The starting design is a nanobody modelled against a Schlafen AlbA-2 domain-containing protein, which it meets with all three CDR loops and part of its framework.

Target: MNIFQMEKKMPALIKELIQLNEGKTLEFKRDLSSPKNFLKTLVAFANSAGGRLVFGVEDKTQAIVGIENPLDEEERLCNIISDSIEPRLVPNIEMTTIEEKTLFIVEVF

Starting nanobody: EVQLVESGGGLVQAGESLRLSCAASGSISNYLAVGWYRQPPGKQREGVAAIAISGRIDYAESVKGRFAISKANAKNTVYLQMNSLRPEDTAVYYCKVSRLLGSYWGQGTQVTVSS

Numbering runs sequentially along each chain, without an antibody scheme. The binder's Tyr37, Lys96 and Ser98 surround the target's Glu7, CDR2 covers the target's Ile3 and Glu99, and the binder's Leu32 and Leu100 rest on the target's Met10 and Ile64. All structures and binding outcomes here are computed, not measured. Each candidate edits the baseline, the best binder so far.

The first candidate has serine in place of Tyr31, phenylalanine in place of Leu32 and phenylalanine in place of Ser54. Tyr31 only grazes the target, Leu32 packs against its Met6, Met10 and Ile64, and Ser54 hydrogen-bonds to its Glu99. The bottom line is far poorer predicted binding. No reliable pose emerges, though two new rings could plausibly crowd the interface.

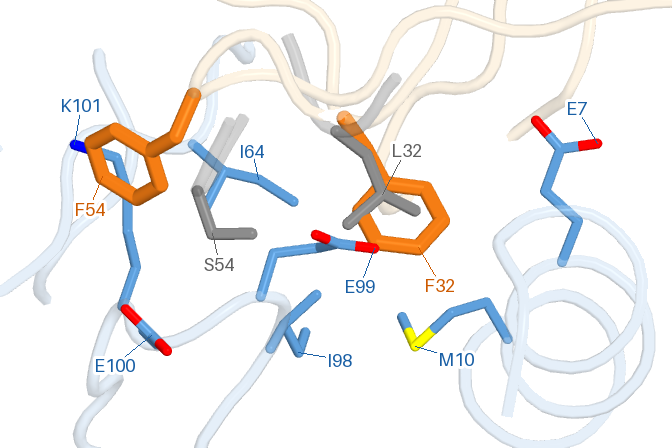
Phenylalanines in place of Leu32 and Ser54 near the target's Met10, Ile64 and Glu99, with old side chains gray, new ones orange and target residues blue. Each close-up shows one of several predicted models, with close polar atoms joined by dashes; the description keeps to bonds found in a majority of the models.

Next come valine in place of Asn30, arginine in place of Ala52 and histidine in place of Ser54. Asn30 pairs backbones with the target's Ile64, while Ala52 and Ser54 both touch its Glu99. In this binder, the edits sharply reduce predicted binding. The pose is uncertain, perhaps because CDR2 lacks room for larger residues.

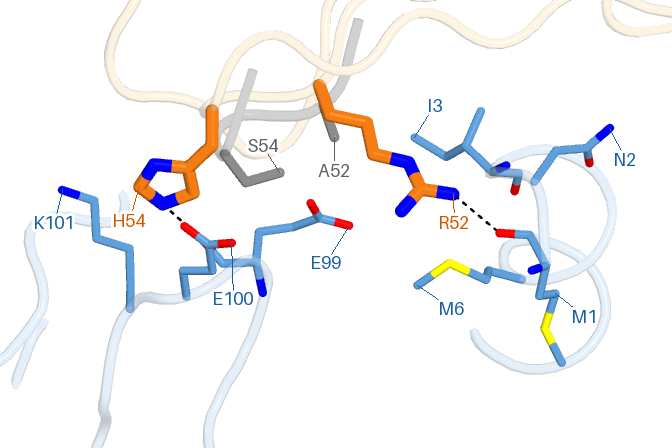
Arginine in place of Ala52 and histidine in place of Ser54, near the target's Ile3 and Glu99.

Another candidate puts glycine in place of Tyr31, at the edge of CDR1's contact, and valine in place of Ile53, which packs against the target's Ile64, Glu99 and Lys101. The predicted outcome is a gain of affinity, and this becomes the baseline. The binder shifts: Val53 now lies on the target's helix at Glu16 and Leu17, Leu32 gains the target's Leu13, and Asn30 reaches the target's Arg52 and Phe109. The gain may reflect this new seating more than either side chain.

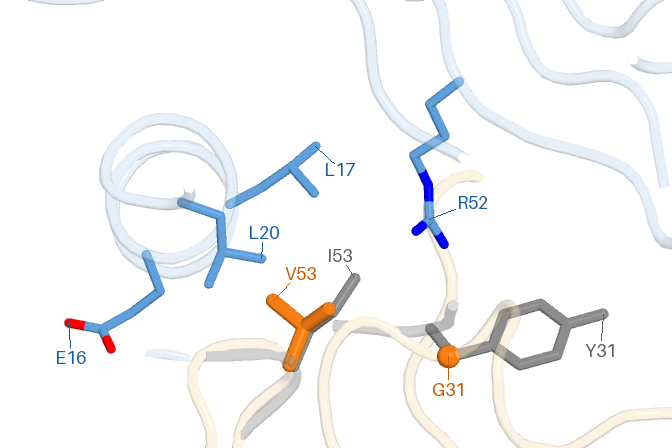
Valine in place of Ile53 and glycine in place of Tyr31 by the target's Glu16, Leu17 and Arg52, with the old binder laid onto the new pose.

In CDR3, a candidate tries valine in place of Lys96, which forms a salt bridge with the target's Glu7, and threonine in place of Arg99, which brushes its Met10. This binder should bind far less avidly than the baseline. It has no dependable pose, and leaving Glu7 without its positive partner is a likely cause.

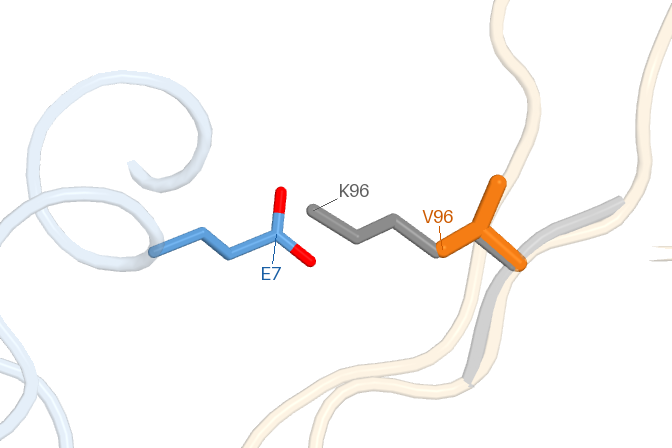
Valine in place of Lys96 beside the target's Glu7, laid onto the earlier pose.

Now take phenylalanine in place of Ser54, aspartate in place of Arg99 and isoleucine in place of Leu100. Ser54 hydrogen-bonds to the target's Glu16, Arg99 makes little contact, and Leu100 packs among its Met10, Ile14, Glu94, Ile105 and Glu107. The upshot is much poorer predicted binding, with no settled pose. Phenylalanine cannot keep serine's hydrogen bond, and aspartate brings negative charge toward an acidic surface, so either could be responsible.

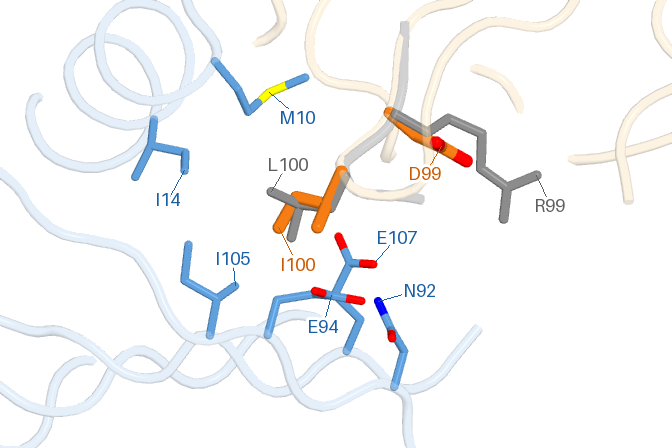
Isoleucine in place of Leu100 and aspartate in place of Arg99 near the target's Ile14, Glu94 and Glu107, laid onto the earlier pose.

The next pair is glutamate in place of Ser29, which skims the target's Arg52, and leucine in place of Val53, which sits on its Glu16 and Leu17. These edits greatly reduce modelled binding. Glu29 gains a backbone hydrogen bond to that arginine, but Leu53 makes only glancing contact and Ala33 loses the target's Glu7 and Leu13. Leucine branches farther from the backbone than valine and may fit this helix less well.

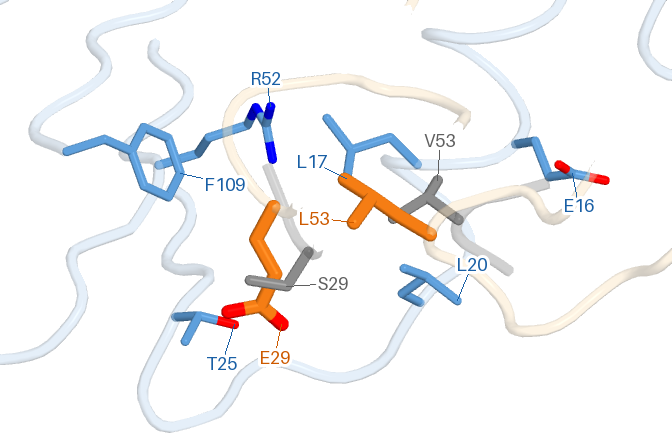
Leucine in place of Val53 and glutamate in place of Ser29, near the target's Leu17, Leu20 and Arg52.

Tyrosine in place of Leu32 comes with proline in place of Val53. Both old residues touch the target's Leu17, and Leu32 also covers its Met10 and Leu13. The prediction is a large loss of affinity. No pose is convincing; tyrosine may be too bulky here, and proline may distort CDR2.

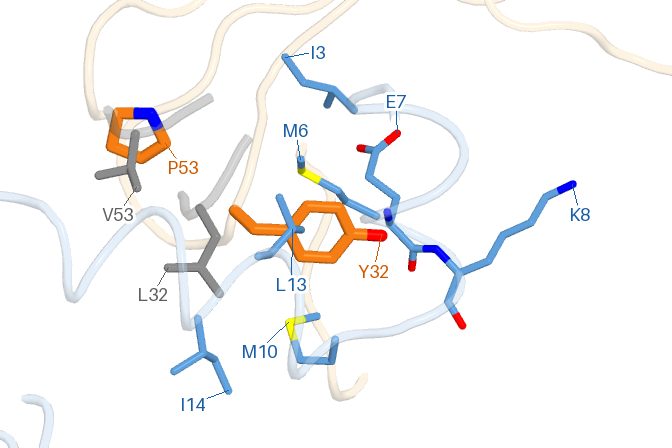
Tyrosine in place of Leu32 and proline in place of Val53, laid onto the earlier pose, with the target's Met10, Leu13 and Ile14.

The following candidate has phenylalanine in place of Asn30, isoleucine in place of Leu100 and arginine in place of Leu101. Asn30 touches the target's Arg52 and Phe109, Leu100 lies between its helix and strands, and Leu101 rests on its Asn92. This binder should bind more avidly than the baseline, and replaces it. Arg101 forms a salt bridge with the target's Glu94, Ile100 stays on its Ile14 and Ile105, and Phe30 keeps the backbone hydrogen bond to its Arg52. The charge pair is an appealing explanation, though no edit is tested alone.

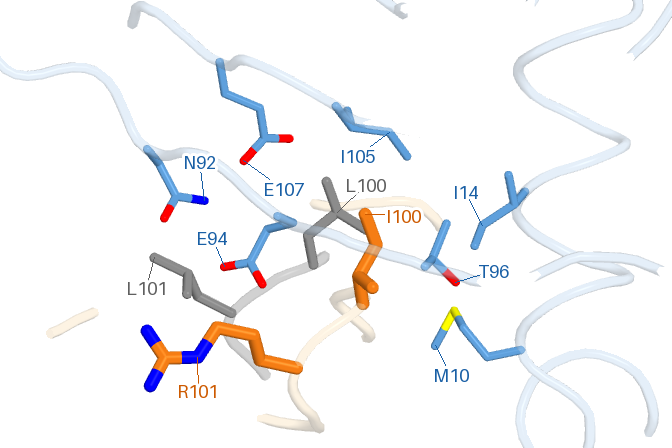
Isoleucine in place of Leu100 and arginine in place of Leu101, near the target's Ile14, Glu94 and Ile105.

Next is glutamine in place of Ser29, which has no stable contact, with arginine in place of Ile100, which packs on the target's Ile14, Glu94 and Ile105. The bottom line is far weaker predicted binding. Gln29 reaches the target's Arg52 and Phe109, while Arg100 leaves its Ile105 and hydrogen-bonds to the backbone of its Met95. A charged group probably suits this partly greasy patch poorly.

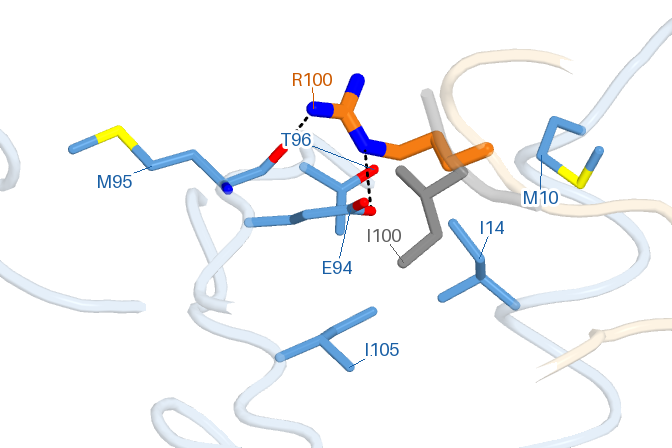
Arginine in place of Ile100, among the target's Ile14, Met95 and Thr96.

Another candidate combines serine in place of Phe30, valine in place of Ala33 and tyrosine in place of Asp58. Phe30 bonds through its backbone to the target's Arg52, Ala33 sits against its Glu7 and Leu13, and Asp58 hydrogen-bonds to its Ile3 backbone. Together the edits reduce predicted binding. Ser30 keeps the backbone bond, but Val33 loses the target's Glu7, Tyr58 loses the bond to Ile3, and Tyr37 no longer hydrogen-bonds to Glu7. Those lost polar links may outweigh the new packing on the target's Met6.

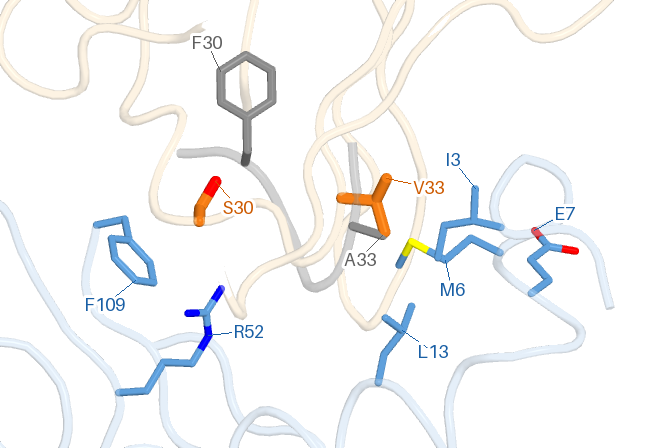
Serine in place of Phe30 and valine in place of Ala33, with the target's Met6, Leu13 and Arg52.

Then come histidine in place of Ser27, histidine in place of Asp58 and arginine in place of Lys96. The old residues respectively graze the target's Phe109, bond to its Ile3 backbone and pair with its Glu7. The predicted outcome is a steep loss of affinity. Arg96 keeps the salt bridge and both histidines find packing, but the hydrogen bonds from positions 58 and 30 vanish. The larger side chains may unseat the binder.

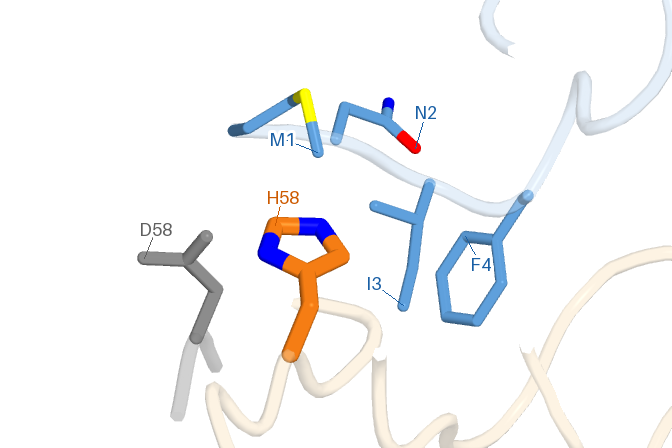
Histidine in place of Asp58, beside the target's Asn2, Ile3 and Phe4.

A further candidate has leucine in place of Asp58 and tyrosine in place of Ser98, residues that hydrogen-bond to the target's Ile3 backbone and Glu7 respectively. It should bind much less avidly than the baseline. No trustworthy pose is found; leucine cannot make aspartate's bond, and tyrosine may not fit serine's space.

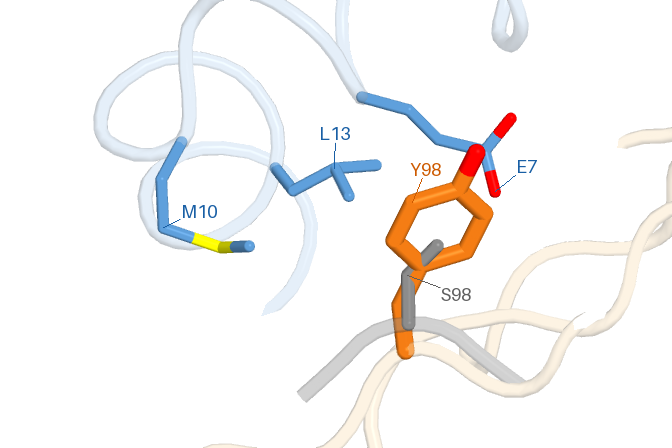
Tyrosine in place of Ser98 near the target's Glu7, Met10 and Leu13, laid onto the earlier pose.

Next are aspartate in place of Ser54 and asparagine in place of Ser98. These serines hydrogen-bond to the target's Glu16 and Glu7. The result is far poorer predicted binding, again without a clear pose. Aspartate would be expected to repel Glu16, and even asparagine may be too large beside Glu7.

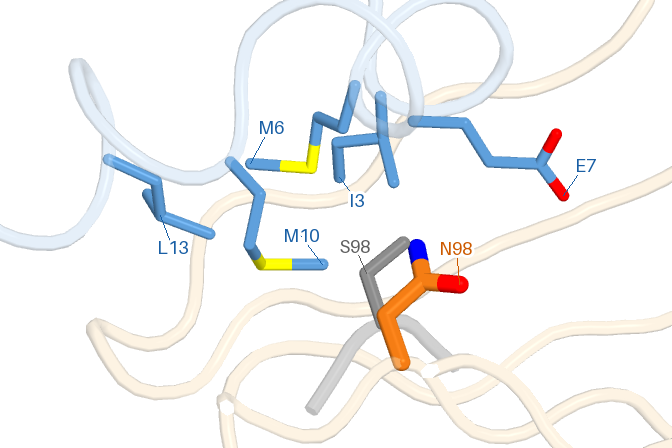
Asparagine in place of Ser98, near the target's Met6, Glu7 and Met10.

Tyrosine in place of Gly31, which brushes the target's Arg52, is paired with isoleucine in place of Val53, which packs on its Glu16 and Leu17. In this binder, the edits boost predicted binding, giving a new baseline. Both restore starting residues, yet the shifted pose persists. Tyr31 makes no lasting contact, whereas Ile53 extends to the target's Leu20. Isoleucine keeps valine's branching and adds a carbon, which may suit this site where leucine's shape does not.

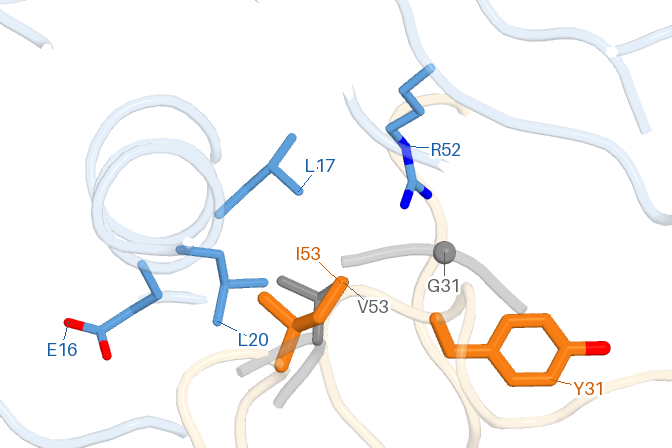
Isoleucine in place of Val53 and tyrosine in place of Gly31, near the target's Glu16, Leu17 and Leu20.

Now consider tryptophan in place of Tyr59, which barely reaches the target's Phe4, and arginine in place of Ile100, which rests on its Glu94 and Ile105. A large loss of affinity is predicted. Trp59 remains peripheral. Arg100 forms a salt bridge with Glu94 but again abandons Ile105, and Phe30 loses its bond to the target's Arg52. The new charge pair apparently cannot make up for the disturbed fit.

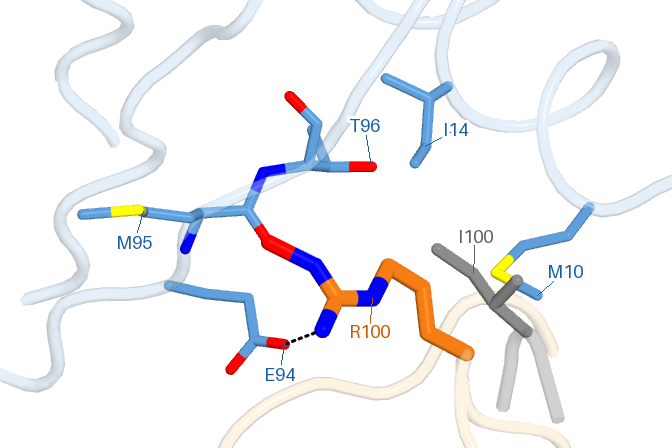
Arginine in place of Ile100 by the target's Glu94, Met95 and Thr96, with the old binder laid onto the new pose.

Another pairing is tyrosine in place of Arg56, which hydrogen-bonds to the backbone of the target's Met1, and methionine in place of Ile100, on its Glu94 and Ile105. This binder should bind far less avidly than the baseline. Tyr56 trades the bond for packing on the target's Ile3, while Met100 adds its Ile14 and Glu107. The lost bond or methionine's flexibility may matter, but the contacts do not explain so large a drop.

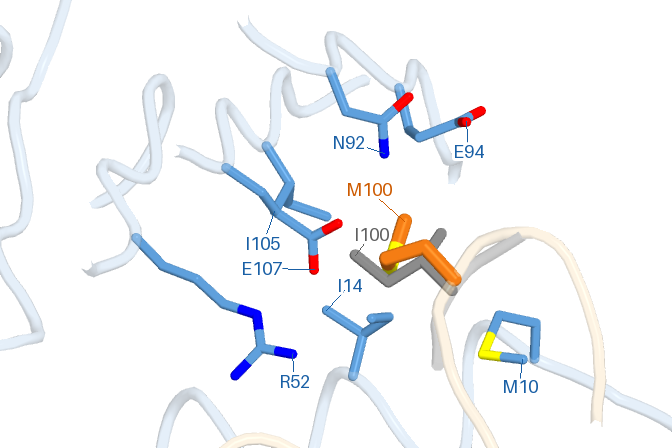
Methionine in place of Ile100, among the target's Ile14, Glu94, Ile105 and Glu107.

The next candidate puts leucine in place of Arg99, which grazes the target's Met10, Glu107 and Phe109, and asparagine in place of Gly102, which has no regular contact. The bottom line is improved predicted binding, and both edits are kept. Leu99 packs on the target's Phe109, Phe30 settles against its Gly51 and Arg52, and Asn102 stays clear. A nonpolar side chain meeting an aromatic ring is the likelier reason, though asparagine could influence the loop's shape.

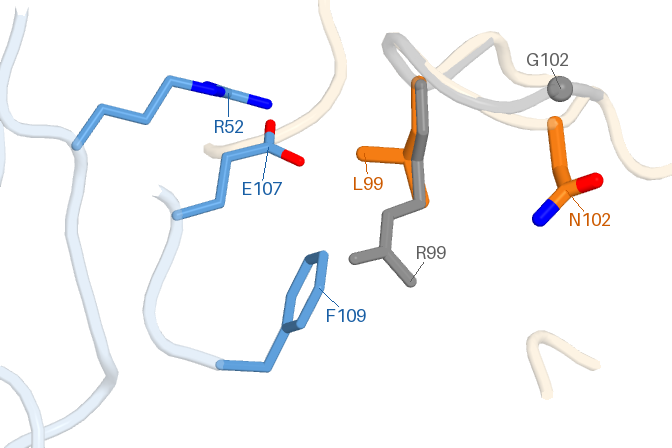
Leucine in place of Arg99 and asparagine in place of Gly102, near the target's Arg52, Glu107 and Phe109.

That candidate is the best overall, with a confidently modelled interface and far better predicted binding than the start. It carries five net edits: Phe30, Leu99, Ile100, Arg101 and Asn102.

Final nanobody: EVQLVESGGGLVQAGESLRLSCAASGSISFYLAVGWYRQPPGKQREGVAAIAISGRIDYAESVKGRFAISKANAKNTVYLQMNSLRPEDTAVYYCKVSLIRNSYWGQGTQVTVSS

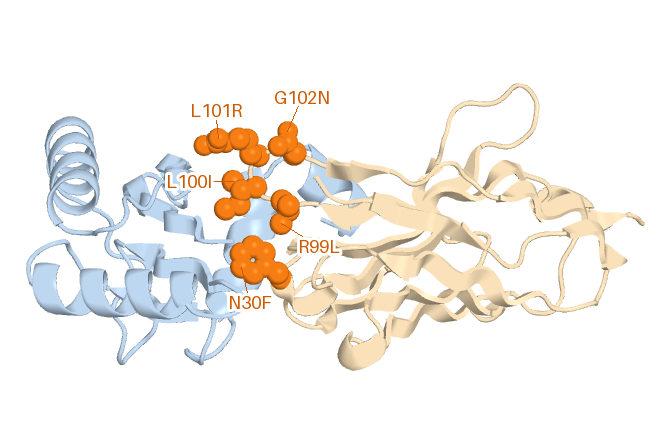
The final complex, with the target pale blue, the binder pale orange and side chains that differ from the start as orange spheres.

The predictions favor a binder that combines nonpolar packing with well-placed partners for the target's glutamates. The binder's Leu32 and Ile53 cover the stretch from the target's Met10 to Leu20, Ile100 fits against its Ile14 and Ile105, and Phe30 and Leu99 meet its Phe109. The target's Glu7 is served by the binder's Tyr37, Lys96 and Ser98, its Glu16 by Ser54, and its Glu94 by Arg101. The binder's Arg56 and Asp58 hold the backbone at the target's N-terminus, with small alanines at 33, 50 and 52 lying close against the target.

Because edits always come in groups, the warnings are inferences. The predictions disfavor aromatic rings at binder position 32, anything larger than serine at 54 or 98, leucine or proline at 53, and arginine or methionine at 100. They also favor keeping Lys96 and Asp58, since extra packing does not appear to repay the loss of a well-placed polar bond.